# Side-chain replacements in a minibinder against GreA

The binder covered a mixed surface of strands, loops and helix on GreA, a transcription elongation factor from Pseudomonadota. Nonpolar side chains lay there alongside lysines, arginines and acidic groups, and the 68-residue minibinder met them mainly with its second and third helices and the loop between them.

Target sequence: MSKVPMTVVGADQLRKELELLKFDRRPKITEAIASARELGDLKENAEYHAAREDQGICEARIRDIEGKLSNAQIIDVTKLENTGRVIFGTTVTILNIDTDAEVTYRIVGDDEADIKQNLISVNSPIARGLIGKSEGDEVSITTPGGLTDYEIVKVQYL

Starting binder sequence: DFEDSLLYKFGKKFLAEETGLSEEDKESVLEILEIVMADDDEGFTEEEIEKLAKMIVKEVVDNAEAQQ

Backbone model:
């Protein structure tokens, strides 16, 4: 099976979540199941079903994280000299030329992407438009609102 | 296509020098290079491509050794 790229930070976050699931969440769910077995008919049924559902969600997430980490190739851009070139794993500040709005994204793997945290997938249209460019370059990227022009203000290898 | 790119050619060059990687690991390196560079090496200098390919091969080798 082929591996996919993942940042050091993303892998560390998944490892931390996995530890919490295995050593905190799972034991609490197991205790909740045991407690539900000791309750009366109506209450036992409702609490038992809730605890078993939590168990299923927890175990599914554990398997998902283990799969992602097993399939990940960690890429550490801090091992390269920052020449201002945008590559996988870099943190890029772009300026919308029309609106003067700035946003900072980090280009990451699919398994760690989260637009709410400004972590964009390397496969996203924005990331594809940025990779290969350098600080000071102007780029045109297709967005839902049409073609938008940006300037690459800053590239950081963090 | 990616197989015609300088990135692929440098990846193959450095992988040919590695005796400790499985063929599966070597294939994985080439796929990672394609992803990291968003399909091609447009906009990169030959020196940048060489350094990036070398770094990724090294990361794969280091990862394989850590799992042994």
């Amino acid at each position: 099976m082929s591996k996919v790229p993942m940042t050091v930070v993303g892998a560390d976050q998944l490892r931390k979540e996995l530890e919490l699931l295995k050593f905190d969440r799972r034991p609490k769910i197991t205790e909740a199941i045991a407690s539900a077995r000791e309750l009366g008919d109506l209450k036992e049924n409702a609490e038992y079903h809730a605890a078993r559902e939590d168990q299923g969600i927890c175990e599914a997430r554990i398997r998902d994280i283990e799969g992602k980490l097993s399939n990940a190739q960690i890429i550490d851009v801090t091992k390269l000299e920052n020449t201002g070139r945008v590559i996988f794993g870099t943190t890029v500040t772009i300026l919308n030329i029309d609106t003067d709005a700035e946003v900072t994204y980090r280009i990451v793997g699919d398994d760690e992407a989260d637009i709410k945290q400004n972590l964009i997938s390397v496969n996203s249209p924005i990331a594809r438009g940025l990779i290969g460019k350098s600080e000071g370059d102007e780029v045109s990227i297709t967005t839902p609102g049409g073609l938008t022009d940006y300037e690459i203000v800053k590239v950081q290898y963090l | 296509d990616f197989e015609d790119s300088l990135l692929y050619k440098f990846g193959k060059k450095f992988l040919a020098e590695e005796t400790g990687l499985s063929e599966e690991d070597k294939e994985s390196v080439l796929e990672i290079l394609e992803i990291v560079m968003a399909d091609d090496d447009e906009g990169f200098t030959e020196e940048e491509i060489e350094k990036l390919a070398k770094m990724i091969v090294k990361e794969v080798v280091d990862n394989a050794e850590a799992q042994q």

All structures and effects on binding were computed predictions, not measurements. Each mutant was made from the running best, initially the starting design, and compared with it. Replacements always refer to the binder.

## 1. E24Q

Glu24, in binder helix 2, hydrogen-bonded to the backbone of target Met1. Its replacement by glutamine was predicted to be tolerated, and the running best stayed the same. Gln24 only grazed Met1, suggesting that the bond had contributed little.

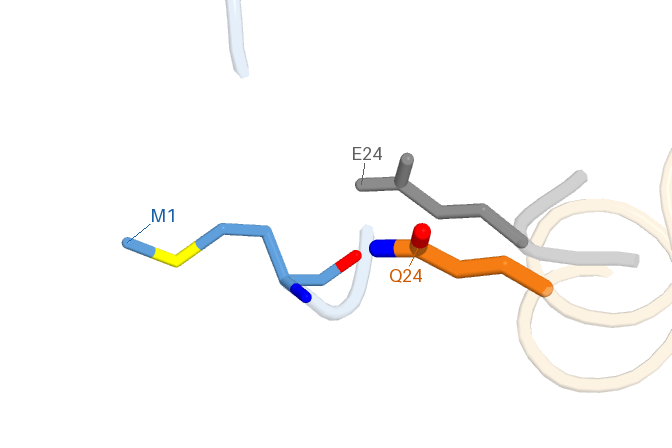
E24Q near target Met1, with the old side chain gray, the new one orange and the target blue. In every panel, a dashed line is a polar contact in that particular model; the text follows the consensus of the predictions, so the two can differ.

## 2. E31L and E48K

Binder Glu31 hydrogen-bonded to target Ser2, while Glu48 in helix 3 formed a salt bridge with target Arg85. With leucine and lysine in their places, predicted binding was far weaker. The binder could not be placed reliably, so its new contacts were unknown. Repulsion between Lys48 and the arginine was plausible, as was a cost from losing the hydrogen bond.

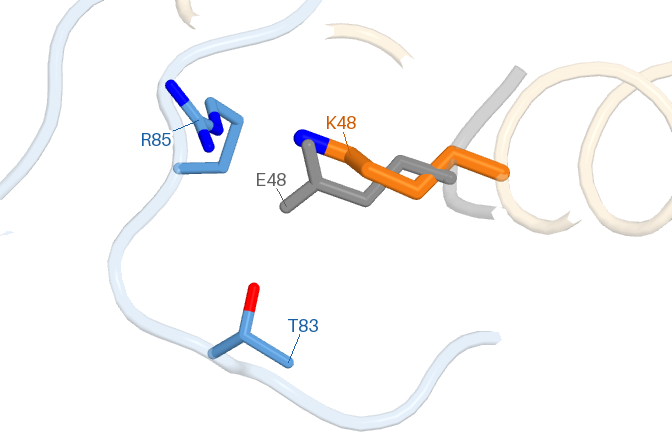
E48K overlaid on the earlier pose, with target Thr83 and Arg85.

## 3. I35F and A38L

Two nonpolar binder residues were enlarged: Ile35, which rested against target Pro5 and Val122, and Ala38, which lay against target Arg128 and Ile131. The modelled interface deteriorated, and no dependable arrangement emerged. One or both sites may have lacked room for more bulk.

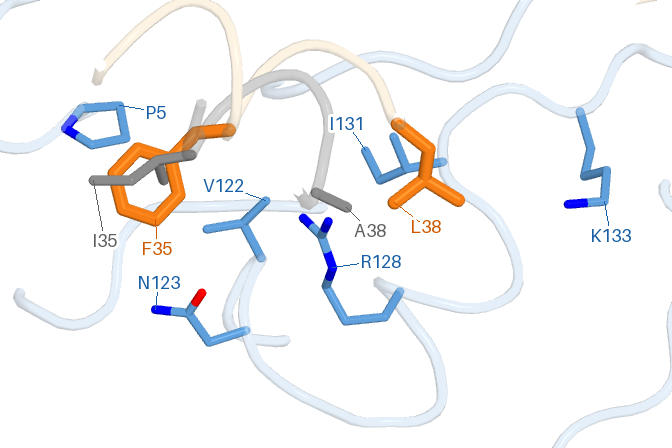
I35F and A38L with target Pro5, Val122, Arg128 and Ile131.

## 4. I32S, D39E and V60E

Binder Ile32 and Val60 both touched target Gln73, with Ile32 also reaching target Lys3, and binder Asp39 paired with target Arg128. The three replacements were predicted to be damaging. The geometry was uncertain, but polar side chains at 32 and 60 may have sacrificed packing, or the longer acid at 39 may have fitted its salt bridge poorly.

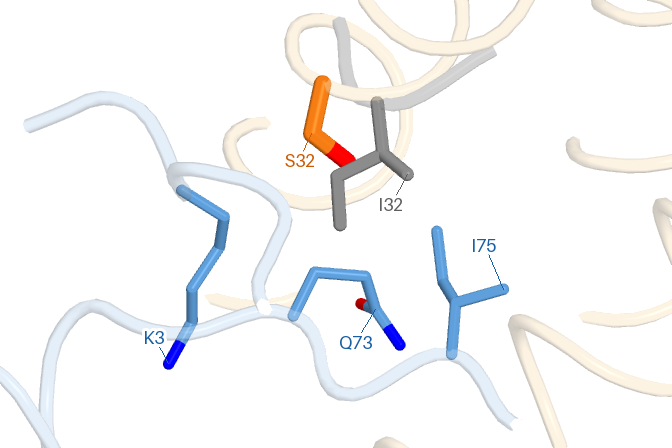
I32S with target Lys3, Gln73 and Ile75.

## 5. I32A, F44Y and E59K

This mutant shortened binder Ile32, added a hydroxyl to Phe44 and reversed the charge of Glu59. The phenylalanine had nestled among target Arg85, Ile87, Ile131 and Gly132, and the glutamate had formed a salt bridge with target Lys79. Predicted binding became much weaker, with no trustworthy placement. Lost packing, a buried hydroxyl and charge repulsion were all possible causes.

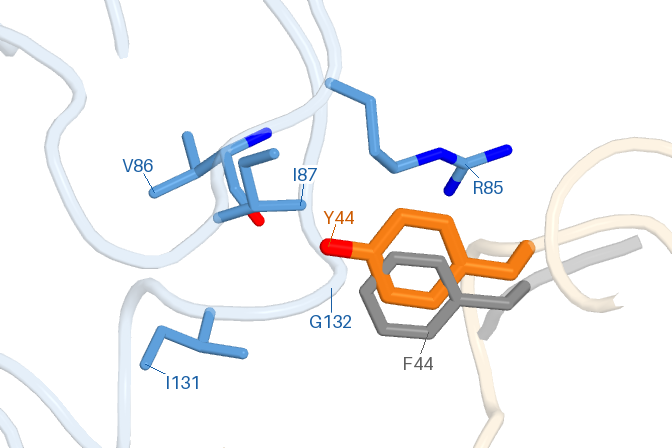
F44Y overlaid on the earlier pose, with target Arg85, Ile87, Ile131 and Gly132.

## 6. L52K

Leu52, in binder helix 3, made only glancing contact with target Leu80 and Ile87. With lysine there, the modelled interface deteriorated sharply, and the binder's position became uncertain. A charge was probably costly in these nonpolar surroundings, or the leucine may have supported the binder's own fold. Light contact with the target did not make a position free to change.

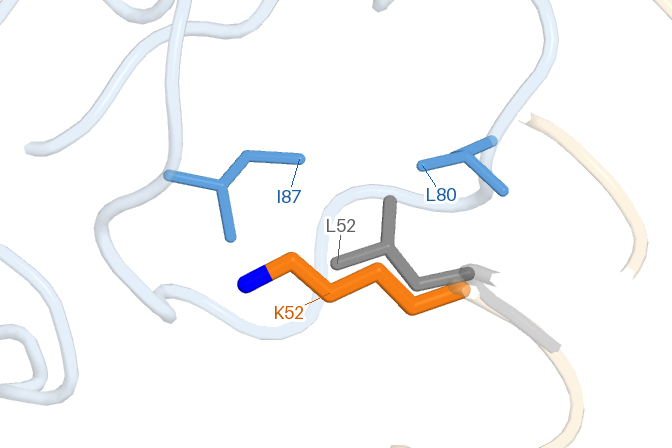
L52K overlaid on the earlier pose, with target Leu80 and Ile87.

## 7. I35W and M37L

Binder Ile35, against target Pro5 and Val122, became tryptophan, and binder Met37, which brushed target Ile131, became leucine. Predicted binding was weaker, and the new contacts could not be established. Together with mutant 3, this suggested that position 35 accommodated aromatic rings poorly, although neither ring was tested alone.

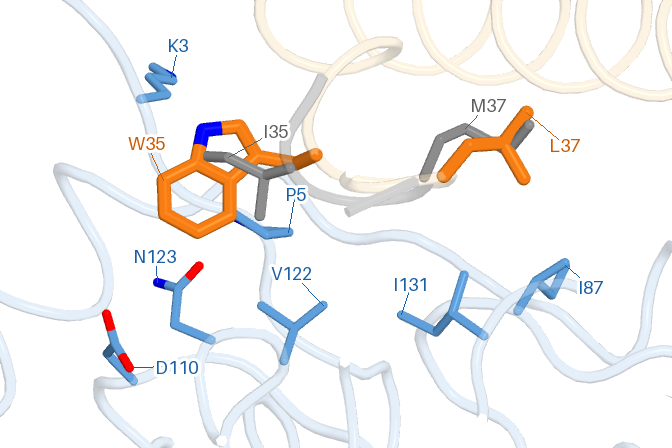
I35W and M37L with target Pro5, Val122 and Ile131.

## 8. E31F and L52R

The replacements removed binder Glu31, the partner of target Ser2, and binder Leu52, near target Leu80 and Ile87. The pair was predicted to be severely damaging and gave no clear binding mode. A positive charge at 52 might have sufficed, as in mutant 6, though the phenylalanine could have contributed.

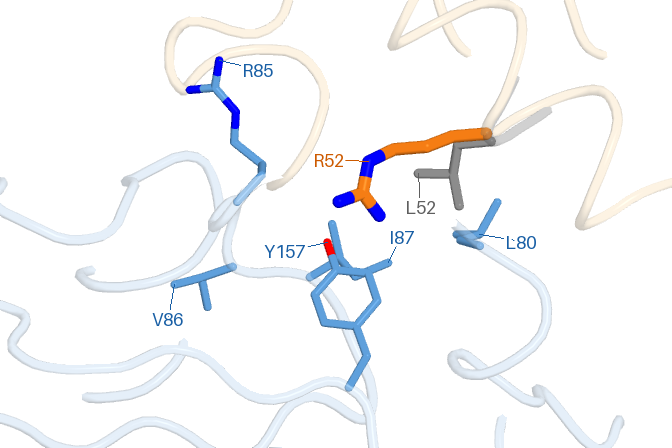
L52R overlaid on the earlier pose, with target Leu80, Arg85 and Ile87.

## 9. F44E and V60K

Charged residues replaced binder Phe44, whose neighbours included target Ile87 and Ile131, and binder Val60, which leaned on target Gln73. The modelled interface deteriorated greatly, leaving the docking unresolved. Glutamate was probably a poor substitute for a ring beside two isoleucines, but its effect could not be separated from that of the lysine.

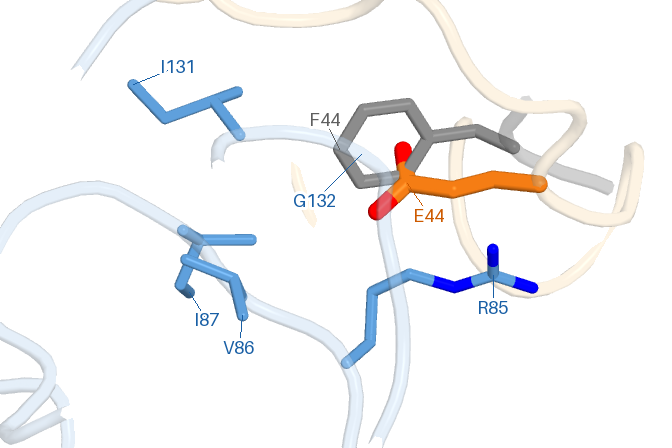
F44E overlaid on the earlier pose, with target Arg85, Ile87 and Ile131.

## 10. M37A and E59Q

Binder Met37 scarcely reached target Ile131, and binder Glu59 held the salt bridge to target Lys79. With alanine and glutamine, predicted binding was far stronger, and this mutant became the running best.

The backbone of Ala37 hydrogen-bonded to target Arg85, while Gln59 lay against target Asp76 and hydrogen-bonded to its backbone. Elsewhere, binder Ile32 gained contact with target Val4, and binder Asp40 met target Gly132 and bonded through its backbone to Arg85. Binder Ser28 and Gly43 lost their hydrogen bonds to the target, and Phe44 left target Ile87. The smaller residue at 37 may have let the adjoining loop settle differently, but neither replacement could be credited alone.

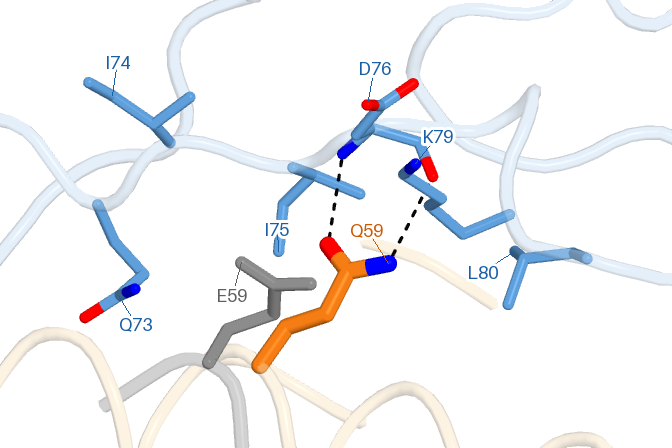
E59Q with target Ile75, Asp76 and Lys79.

## 11. I32D

In the running best, binder Ile32 sat against target Val4 and Gln73. Aspartate was predicted to be highly damaging, and no reliable complex was obtained. The likely cause was the exchange of nonpolar packing for a carboxylate that was costly to shield from water. Mutants 4 and 5 also fitted a need for that packing.

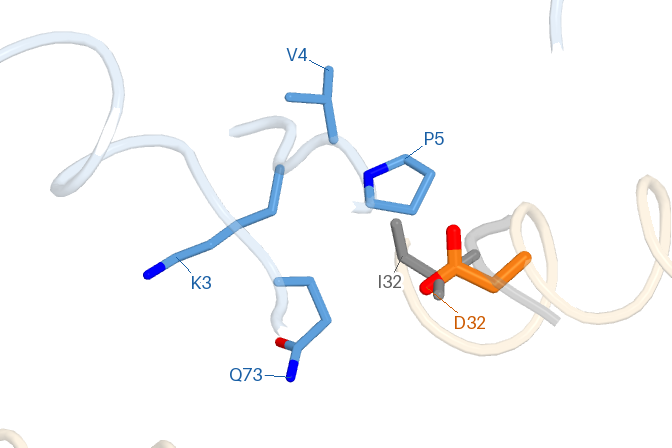
I32D overlaid on the earlier pose, with target Lys3, Val4, Pro5 and Gln73.

## 12. L7Y, A37F and Q59R

Leu7 in binder helix 1 skimmed target Arg85, the Ala37 backbone bonded to that arginine, and Gln59 engaged target Asp76. Enlarging all three made predicted binding far weaker. Without a credible placement the cause remained open, though a ring at 37 or an arginine at 59 could have undone the arrangement seen in mutant 10.

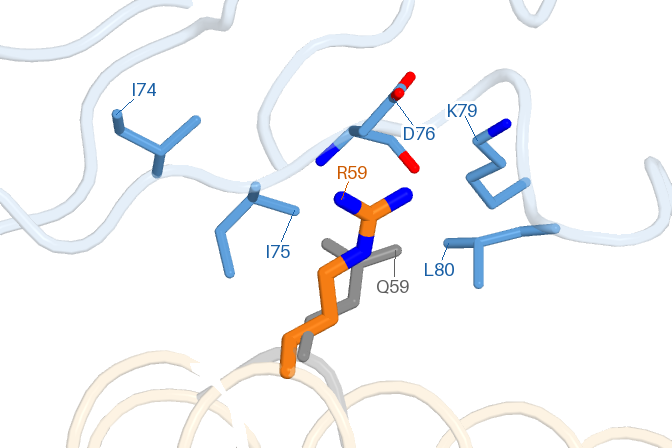
Q59R overlaid on the earlier pose, with target Asp76 and Lys79.

## 13. A38G

Ala38, in the binder loop, touched target Ile131. The modelled interface improved when its methyl group was removed, and A38G was carried forward. Gly38 made only faint contact with target Arg85 and Ile131, so the contacts did not explain the gain. Glycine allows backbone angles that alanine disfavors, and it may have eased strain at the end of helix 2.

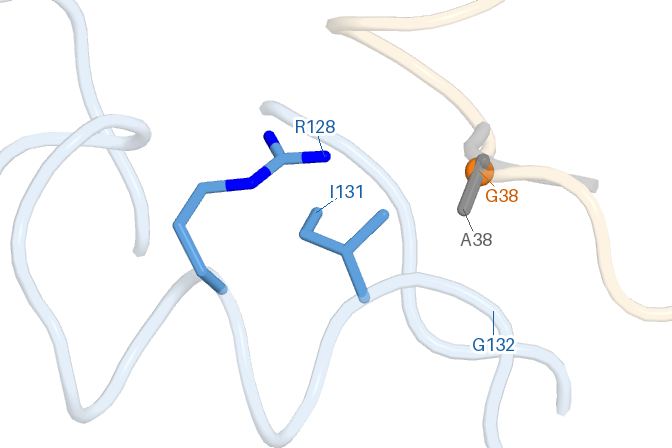
A38G with target Arg128, Ile131 and Gly132.

## 14. M55G

Met55, in binder helix 3, rested on target Leu80. Predicted binding was about the same with glycine, and the running best was retained. Gly55 hardly reached Leu80, and binder Val36 lost contact with target Ile75. The methionine's packing therefore seemed dispensable.

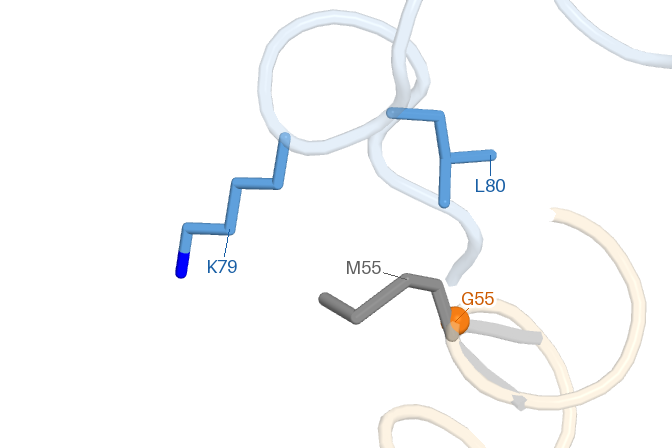
M55G with target Lys79 and Leu80.

## 15. E48Q

Binder Glu48 now lay against target Thr83, without its original salt bridge. Glutamine was predicted to be tolerated but was not adopted. It kept the same contact, which suggested that a negative charge was unnecessary here.

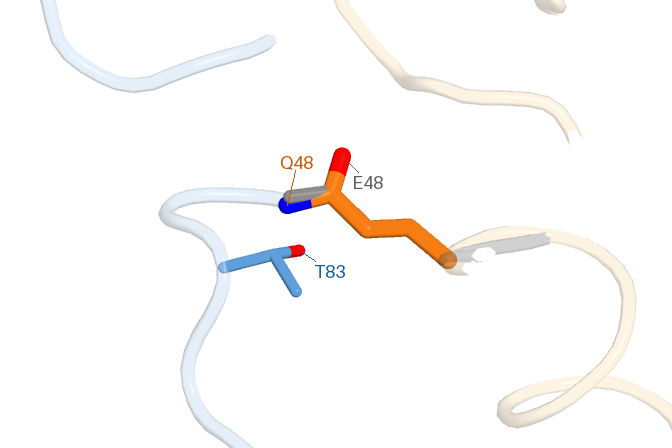
E48Q with target Thr83.

## 16. E48Y, M55G and A64I

In binder helix 3, Glu48 touched target Thr83, Met55 touched target Leu80, and Ala64 had no consistent partner. The combination was predicted to be advantageous and became the running best. Tyr48 packed against target Thr83 and Arg85, while Gly55 and Ile64 only brushed target Leu80 and Gln73, respectively. An aromatic ring offers arginine a broad face, which may have helped. Since M55G alone had been neutral, the gain probably involved Tyr48, Ile64 or both.

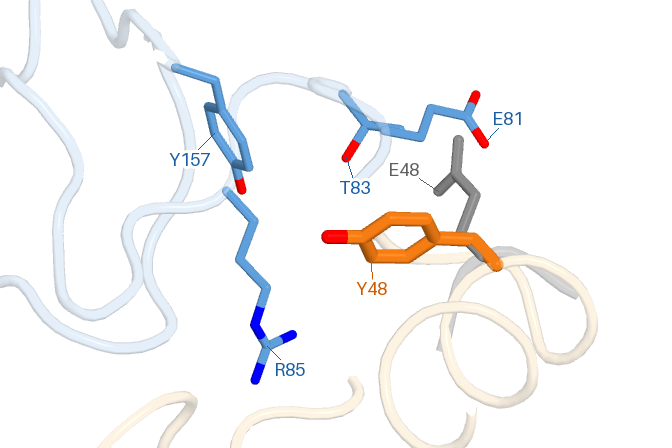
E48Y with target Glu81, Thr83, Arg85 and Tyr157.

## 17. D40S, L52R and V60L

Binder Asp40 formed a salt bridge with target Lys133, besides contacting target Arg85 and Gly132. Binder Leu52 now packed against Arg85, and Val60 against target Gln73. After the three replacements, predicted binding was much weaker.

Ser40 kept only the backbone bond to Arg85, Arg52 hydrogen-bonded to the backbone of target Glu81, and Leu60 touched target Gln73 and Ile75. Binder Ile32 lost target Val4. The new contacts apparently could not offset the missing salt bridge, a positive charge near Arg85, or both.

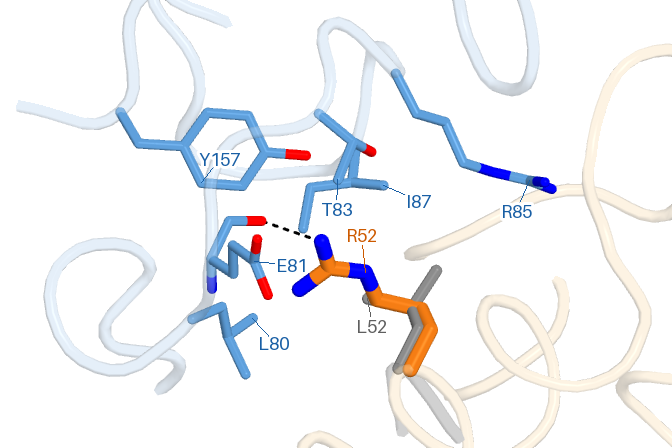
L52R with target Leu80, Glu81, Arg85 and Ile87.

## What the target wanted from a binder

Mutant 16 was the best overall. It carried M37A, A38G, E48Y, M55G, E59Q and A64I, and its predicted binding was far stronger than that of the start.

Final binder sequence: DFEDSLLYKFGKKFLAEETGLSEEDKESVLEILEIVAGDDDEGFTEEYIEKLAKGIVKQVVDNIEAQQ

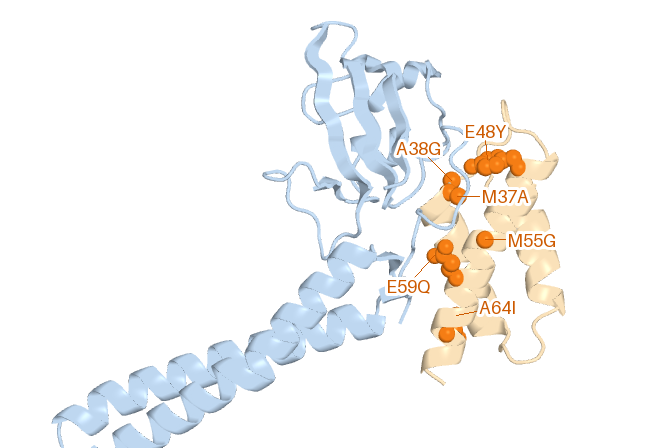
The final complex, with the target pale blue, the binder pale orange and side chains that differ from the start as orange spheres.

The predictions favored aliphatic side chains along binder helix 2. In the confidently modelled final complex, Ile32 met target Lys3, Val4 and Gln73, Ile35 met target Pro5 and Val122, and Val36, which was never varied, met target Pro5, Ile75 and Phe88. Small residues were favored just beyond them, with alanine at 37 and glycine at 38, although only the glycine was tested alone.

Target Arg85 was a hub, taking hydrogen bonds from the binder backbone at 37 and 40 and packing against binder Phe44, Tyr48 and Leu52. Binder Asp40 complemented target Lys133, and the neutral amides Gln59, Asn63 and Gln67 bonded to target Asp76, Ile74 and Lys3, respectively. Binder positions 24, 48 and 55 each tolerated a single replacement.

The predictions argued most clearly against a negative charge at binder position 32 and a positive charge at 52. With less certainty, because the replacements came in groups, they also disfavored aromatic rings at 35, bulk at 37 or 38, a positive charge at 59, and the loss of Glu31, Asp40 or Phe44.